Q: The target is small ribosomal subunit protein bS6 from Actinomycetota, possibly a single domain of it: MREYEMMIILSPNVDERNLSTNVQKLLQVVPNEGGELEKVDIWGRRKLAYDINKHSEGIYVVVDMKATPATASELDRQLGLNEDVLRIKLLRREAK

The starting design is an 86-residue minibinder: SNAFLDLSGLSDEEAIRQLNTHARVIGLLIIDEFAGKITEEQRRRIEDISRRFVREARKARSLKEAERVADKMGREFHAVIAEIKQ

Structure prediction before any mutation:
Amino acid sequence: MREYEMMIILSPNVDERNLSTNVQKLLQVVPNEGGELEKVDIWGRRKLAYDINKHSEGIYVVVDMKATPATASELDRQLGLNEDVLRIKLLRREAK
Amino acid sequence: SNAFLDLSGLSDEEAIRQLNTHARVIGLLIIDEFAGKITEEQRRRIEDISRRFVREARKARSLKEAERVADKMGREFHAVIAEIKQ
């Protein structure tokens, strides 16, 4: 198991009413493969530093998790195929 | 023209956390987004900005300090982005 931090930028057109539930669904591969979602932090709608697919805003979600490298890679792959996901950045967290 | 990260209304702890996460990530997102247009000098500049602000973000101890760092970081990244996009 390794510790990861992932930033996800979602389309501003997603349904914000069910955002927490829908985000949890997107992350299910982590617990399904024996990992742990330590924190799922929905920052909300933010102005982007540059337009992404003609959007000037996006919804920021930051995930702290413990997972195998294979699980983290599979999550990154699944999110990359989702039309509501504009950008993803996966970082391995530094040891403390 | 605004900061990439709006921290207004957050507690000290939350503002510091969001600033530190953003400082680690934003430069990498910019480099990925502009990979086909960015010069090697511009890439290095973004990397240098990122390293400096990761260090500065670690020192912030309040909402006010975090906002100051976020504003400075935002201005420096916007300047490079504007140059890339010209």

How does it sit on the target?

A: Its first helix lies across the target's strands. Binder Q18, T21 and V25 cover a patch formed by target W43, V62, M7 and L91, while binder L29, I30, E33 and F34 gather around Y50 in a target loop. Binder R17, R24, D32 and E33 form salt bridges with target D41, E5, K89 and R87, respectively. All structures and binding outcomes here are computational estimates, and none has been measured. Each trial mutates the template, meaning the best design so far.

Q: The first trial makes F34N and I81L. Binder F34 rests against target Y50, and I81, in the third helix, grazes target A49 and Y50. True or false: this variant is predicted to outperform the template.

A: False, it would underperform by a wide margin. N34 has no lasting contact, and L81 stays as peripheral as isoleucine. Removing an aromatic neighbour from target Y50 may be costly, though either mutation could be responsible.

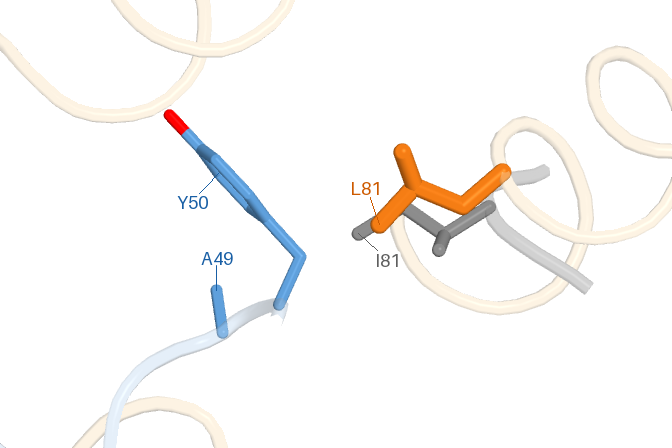
Binder I81L beside target A49 and Y50, with the old side chain gray, the new one orange and target residues blue. The close-ups each come from a single predicted structure, whose polar contacts are dashed; the text goes by what most predictions agree on, which may be fewer bonds.

Q: Next come L5V and I30Y. Binder L5, in a loop, brushes target W43, and I30 leans on target Y50. Is this variant predicted to bind worse than the template?

A: Yes, much worse. Y30 reaches target A49 and Y50, but V5 makes no stable contact, and binder L29 loses its backbone hydrogen bond to target Y50. The larger ring may nudge the helix out of position.

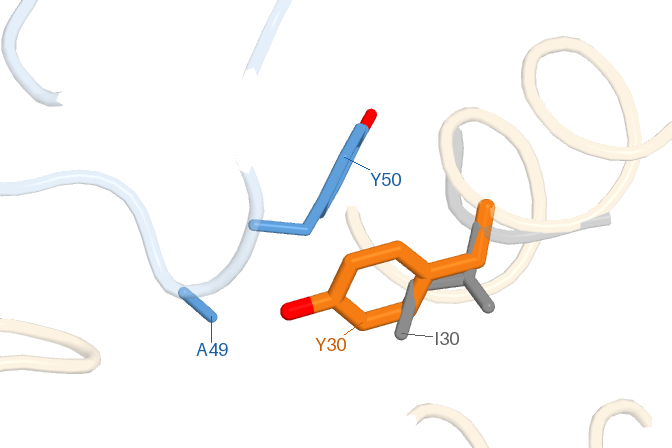
Binder I30Y with target A49 and Y50.

Q: R24I and I30F change the arginine paired with target E5 and the isoleucine against target Y50. Pick the word for the predicted binding: stronger or weaker?

A: Far weaker. The binder cannot be placed reliably, so its contacts are unknown. A lost salt bridge and crowding at position 30 are both plausible causes.

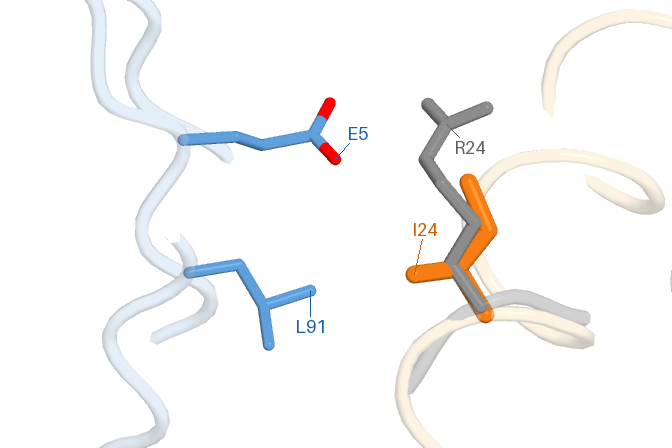
Binder R24I with target E5 and L91.

Q: Binder L29 touches target K89 and makes a backbone hydrogen bond to target Y50, which also neighbours binder F34 and I81. Do L29V, F34N and I81T bring about stronger predicted binding?

A: No, it weakens sharply, and no dependable arrangement emerges. All three mutations shrink hydrophobic side chains, which may leave too little to hold the target's loop.

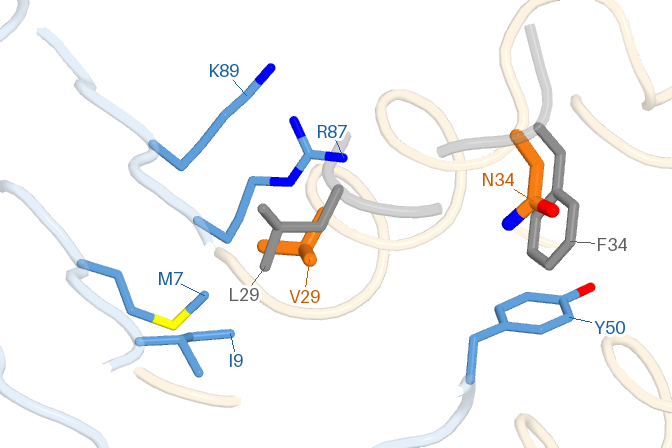
Binder L29V and F34N with target M7, I9, Y50, R87 and K89.

Q: L28K replaces a leucine lying against target K89. True or false: it would outperform the template in modelled binding.

A: True, it would, and L28K is carried forward. K28 touches target L91 as well as K89. Lysine's long hydrocarbon stem probably supplies the packing while its charged tip can stay in water.

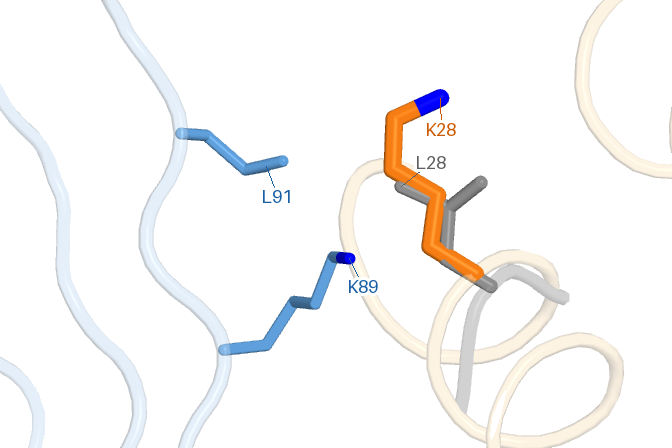
Binder L28K with target K89 and L91.

Q: Q18H changes a glutamine that rests on target W43 and hydrogen-bonds to target R46. Is the variant expected to bind worse than the template?

A: Yes, it is worse. H18 stays against target W43 and hydrogen-bonds to it, but the link to target R46 goes. In these surroundings, that seems a poor exchange.

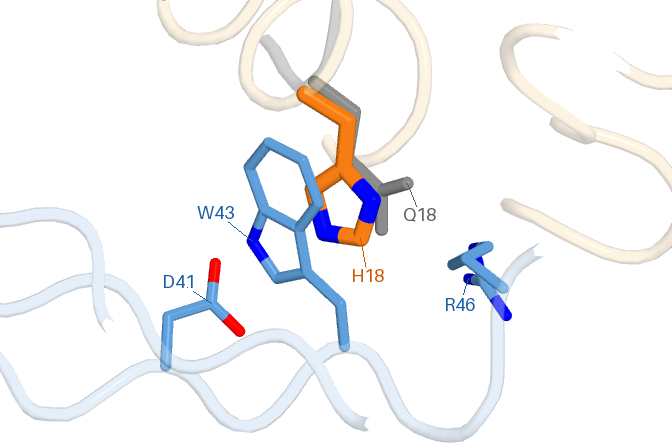
Binder Q18H with target D41, W43 and R46.

Q: Now take H22Y and K28E. Binder H22 touches target W43, and K28 lies along target K89 and L91. Is predicted binding stronger or weaker?

A: Neither; it is about equal, so the template stays. Y22 adds contact with target Y60, while E28 forms a salt bridge with target K89 but leaves target L91. Gains and losses may cancel.

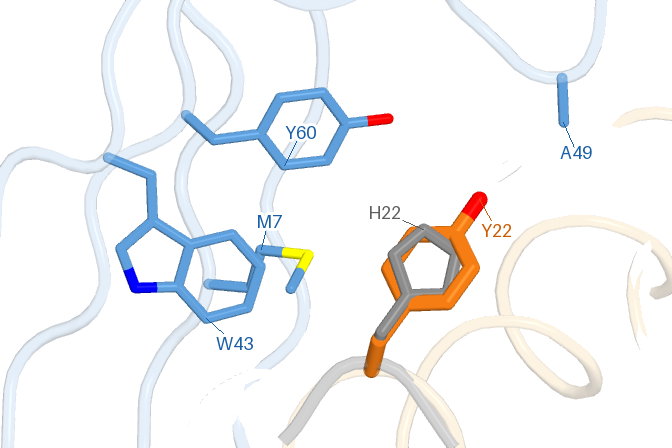
Binder H22Y with target M7, W43, A49 and Y60.

Q: Binder L5 skims target W43, R17 pairs with target D41 near the positive target K39, and R24 pairs with target E5. Do L5K, R17L and R24K strengthen computed binding?

A: No, it weakens greatly. K5 finds no stable partner, L17 loses the salt bridge, and binder T21 loses its hydrogen bond to target E5, although K24 keeps its own bridge. The contacts don't reveal which mutation matters most.

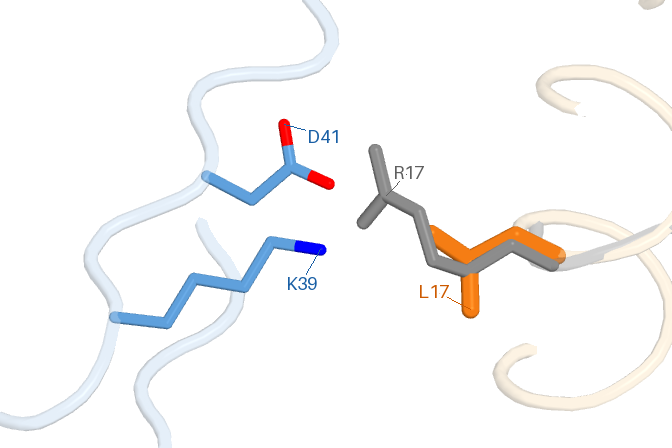
Binder R17L with target K39 and D41.

Q: This trial combines Q18H, T21I and V25F. Binder Q18 meets target W43 and R46; T21 hydrogen-bonds to target E5 and touches target W43 and V62; V25 sits on target M7 and K89. True or false: the variant is predicted to outperform the template.

A: True, and all three mutations join the template. F25 spreads across target E5, M6, M7, K89 and L91. I21 gives up the hydrogen bond but keeps its hydrophobic neighbours, and H18 now hydrogen-bonds to both target W43 and R46. Since Q18H alone was unfavorable, fuller nonpolar coverage of the strands is a likely explanation, though no single mutation can take the credit.

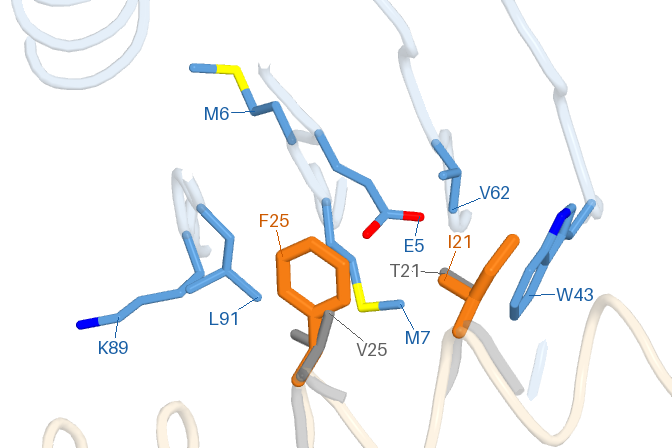
Binder V25F and T21I with target E5, M7, W43, V62, K89 and L91.

Q: E33T changes the glutamate that lies against target Y50 and pairs with target R87. Is predicted binding worse than the template's?

A: Yes, it is worse. T33 touches both residues and hydrogen-bonds to the arginine, but a neutral side chain probably cannot make up for the salt bridge. Binder L29 also loses its backbone bond to target Y50.

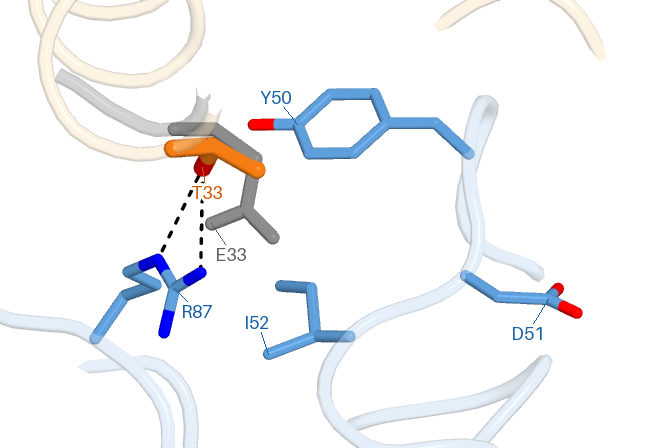
Binder E33T with target Y50, D51, I52 and R87.

Q: Consider I21Y, F34M and I81F. Binder I21 sits on target W43 and V62, while F34 contacts target Y50 and I81 just reaches it. Which word fits the modelled binding, stronger or weaker?

A: Weaker, by a lot. Y21 adds a hydrogen bond to target D64, and F81 settles against target Y50. However, M34 disengages and binder L29 loses its backbone bond. The added bulk may disturb how the helix sits, despite the new contacts.

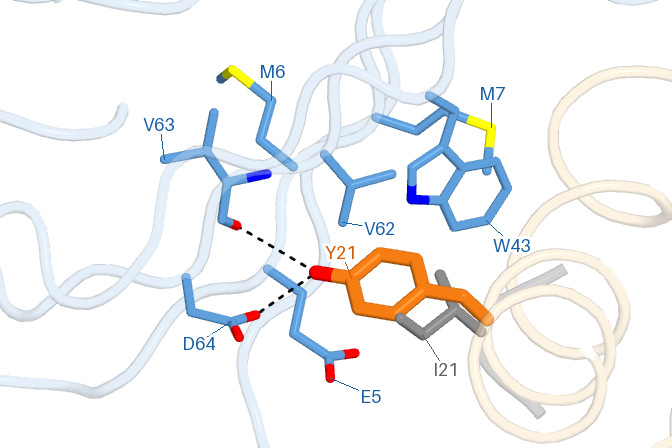
Binder I21Y with target E5, W43, V62 and D64.

Q: In the template, R17 pairs with target D41 and D64, H18 bonds to target W43 and R46, and L29 meets target Y50 and K89. Do R17K, H18Q and L29F bring about stronger predicted binding?

A: No, it roughly matches the template, which is kept. K17 retains the bridge to target D41, and Q18 bonds to target R46. F29 preserves the backbone bond and extends to target M7, I9, R87 and I88. That broader contact may be offset by polar links lost at positions 17 and 18.

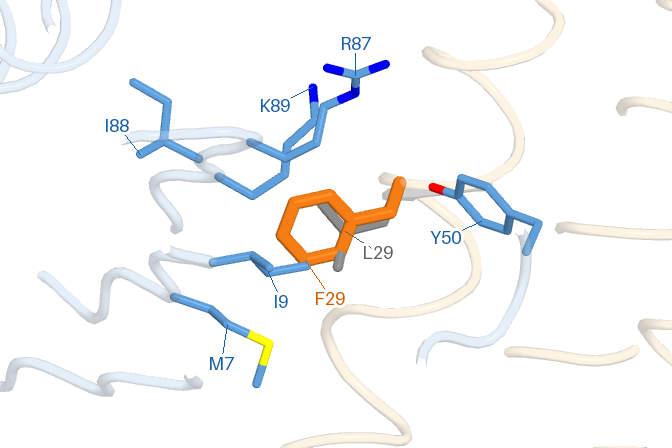
Binder L29F with target M7, I9, Y50, R87, I88 and K89.

Q: Next are F4W, H18D and D32K. Binder F4 rests on target A49 from a loop, H18 bonds to target W43 and R46, and D32 pairs with target K89. True or false: this variant would beat the template in predicted binding.

A: False, it would fall far short. W4 still touches target A49, and D18 pairs with target R46. K32 bonds to the backbone of target I88 but loses the salt bridge. Putting a positive charge near target K89 is a reasonable suspect, though it isn't tested alone.

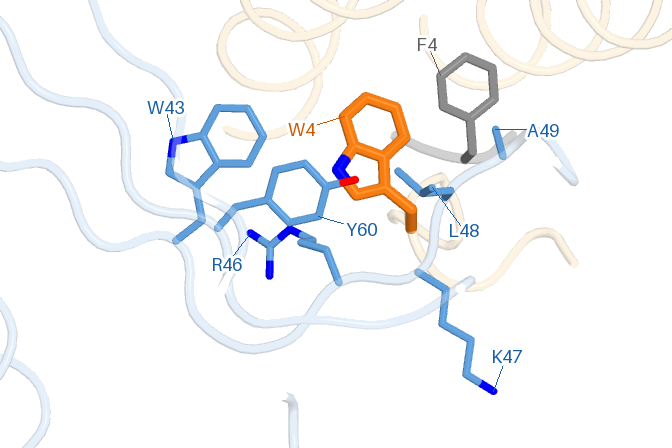
Binder F4W with target W43, R46, A49 and Y60.

Q: What about H22F and I38Q? Binder H22 now only grazes target M7, W43 and Y60, and I38, in a loop, has no regular contact. Is the variant computed to bind worse?

A: No, it is better, and both mutations are carried forward. F22 lies against target W43 and Y60, while Q38 stays off the interface. Binder I81 takes over from F34 against target Y50. A phenyl ring plausibly suits those aromatic neighbours, although an indirect effect of I38Q cannot be excluded.

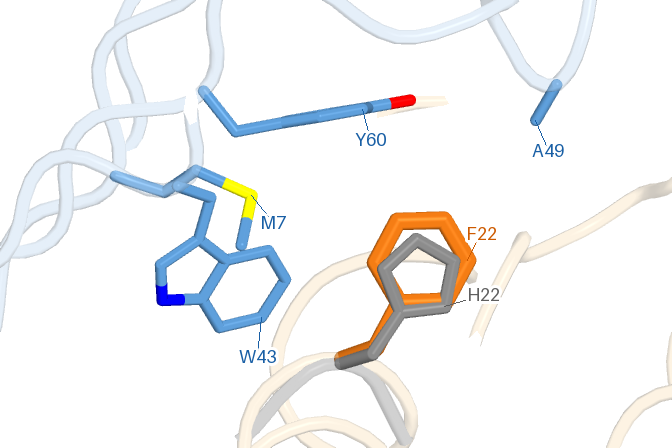
Binder H22F with target M7, W43, A49 and Y60.

Q: R17Q removes the arginine that pairs with target D41 and lies close to target K39. Stronger or weaker, in the prediction?

A: Neither; about equal, and R17 stays. Q17 hardly reaches either residue. Losing an attraction and a repulsion together may leave little net change.

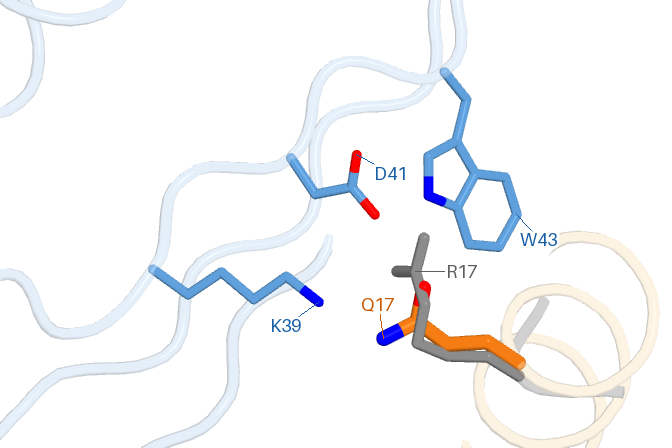
Binder R17Q with target K39, D41 and W43.

Q: Binder N2 brushes target K47, F25 covers the patch around target M7 and L91, and L29 meets target Y50 and K89. Do N2F, F25L and L29K give stronger expected binding?

A: No, it drops steeply, and the binder's placement is too uncertain to read contacts from. Shrinking position 25 and adding a positive charge near target K89 could both contribute.

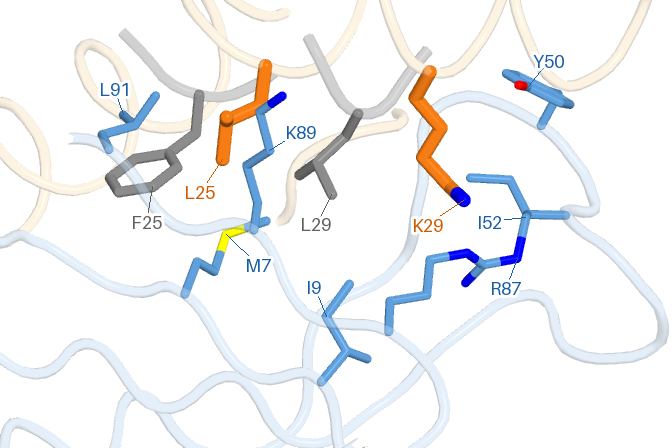
Binder F25L and L29K with target M7, Y50, R87, K89 and L91.

Q: E33K reverses the charge of the glutamate that touches target Y50 and pairs with target R87. True or false: it is predicted to outperform the template.

A: False, it would underperform badly. K33 still touches target Y50, but now sets a positive charge beside target R87. With neutral threonine worse and lysine far worse, this position appears to need a negative charge.

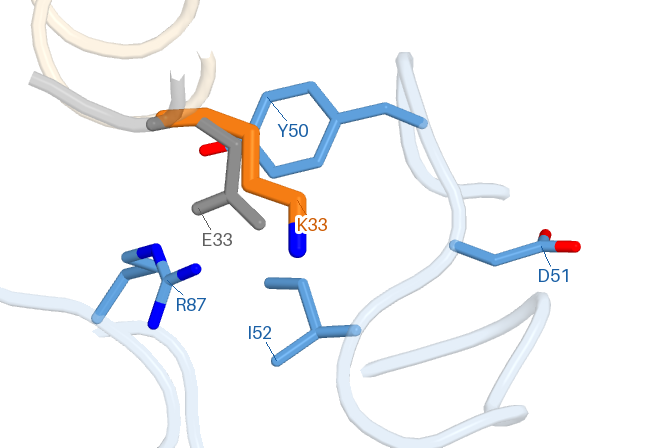
Binder E33K with target Y50, D51, I52 and R87.

Q: R24N and F25L replace the partner of target E5 and the ring spanning target E5, M6, M7, K89 and L91. Is this variant modelled to bind worse?

A: Yes, considerably worse. N24 loses the salt bridge and merely skims target L91. L25 no longer reaches target E5 or M6, though binder I21 picks up contact with target E5. Both the lost charge and the smaller side chain may matter.

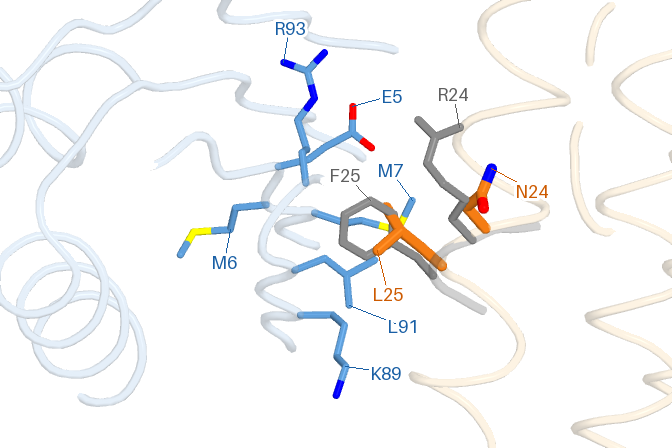
Binder F25L and R24N with target E5, M6, M7, K89 and L91.

Q: N2Y and L29W change the loop residue grazing target K47 and the leucine that touches target K89 and bonds to target Y50. Is predicted binding stronger or weaker?

A: Much weaker. Y2 only brushes target A49. W29 reaches target M7, I9 and R87 but loses the backbone bond to target Y50, and binder H78 loses its hydrogen bond to the backbone of target A49. Tryptophan may be large enough to push that loop away, whereas phenylalanine was accommodated.

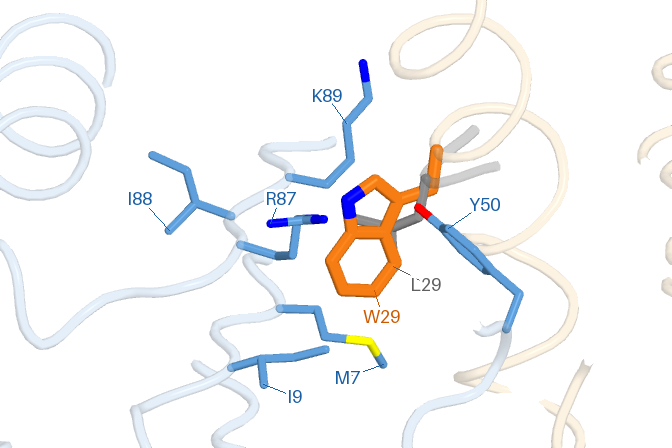
Binder L29W with target M7, I9, Y50, R87 and K89.

Q: Which design comes out best overall?

A: The one carrying Q18H, T21I, H22F, V25F, L28K and I38Q, which has a confidently modelled interface and is predicted to bind far better than the start: SNAFLDLSGLSDEEAIRHLNIFARFIGKLIIDEFAGKQTEEQRRRIEDISRRFVREARKARSLKEAERVADKMGREFHAVIAEIKQ

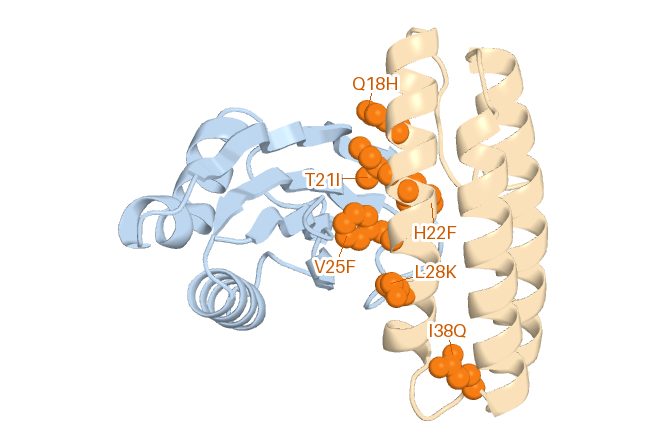
The whole final complex, with the target pale blue, the binder pale orange and side chains that differ from the start as orange spheres.

Q: So what does this target want from a binder?

A: The predictions favor a helix with a hydrophobic centre: isoleucine at 21 against target W43 and V62, phenylalanine at 22 against target W43 and Y60, and phenylalanine at 25 over target M7 and L91. Each arrived alongside other mutations, so their individual shares are uncertain. Lysine at 28, lying along target K89 and L91, helps by itself.

Around that centre, they favor complementary charges. The clearest case is glutamate at 33 facing target R87, while combined mutations also point to arginine at 24 for target E5 and aspartate at 32 for target K89. Position 18 suits histidine or glutamine, depending on its neighbours, and the charge at 17 appears dispensable.

Near target Y50, they favor leucine at 29, with phenylalanine apparently tolerated, and isoleucine at 30 and 81. Every variant seen to lose the backbone bond between binder position 29 and target Y50 is predicted to bind worse. The predictions argue against a positive charge at 33 and, less directly, against positive charges at 29 or 32, aromatic rings at 21 or 30, tryptophan at 29, and smaller side chains at 25 or 34.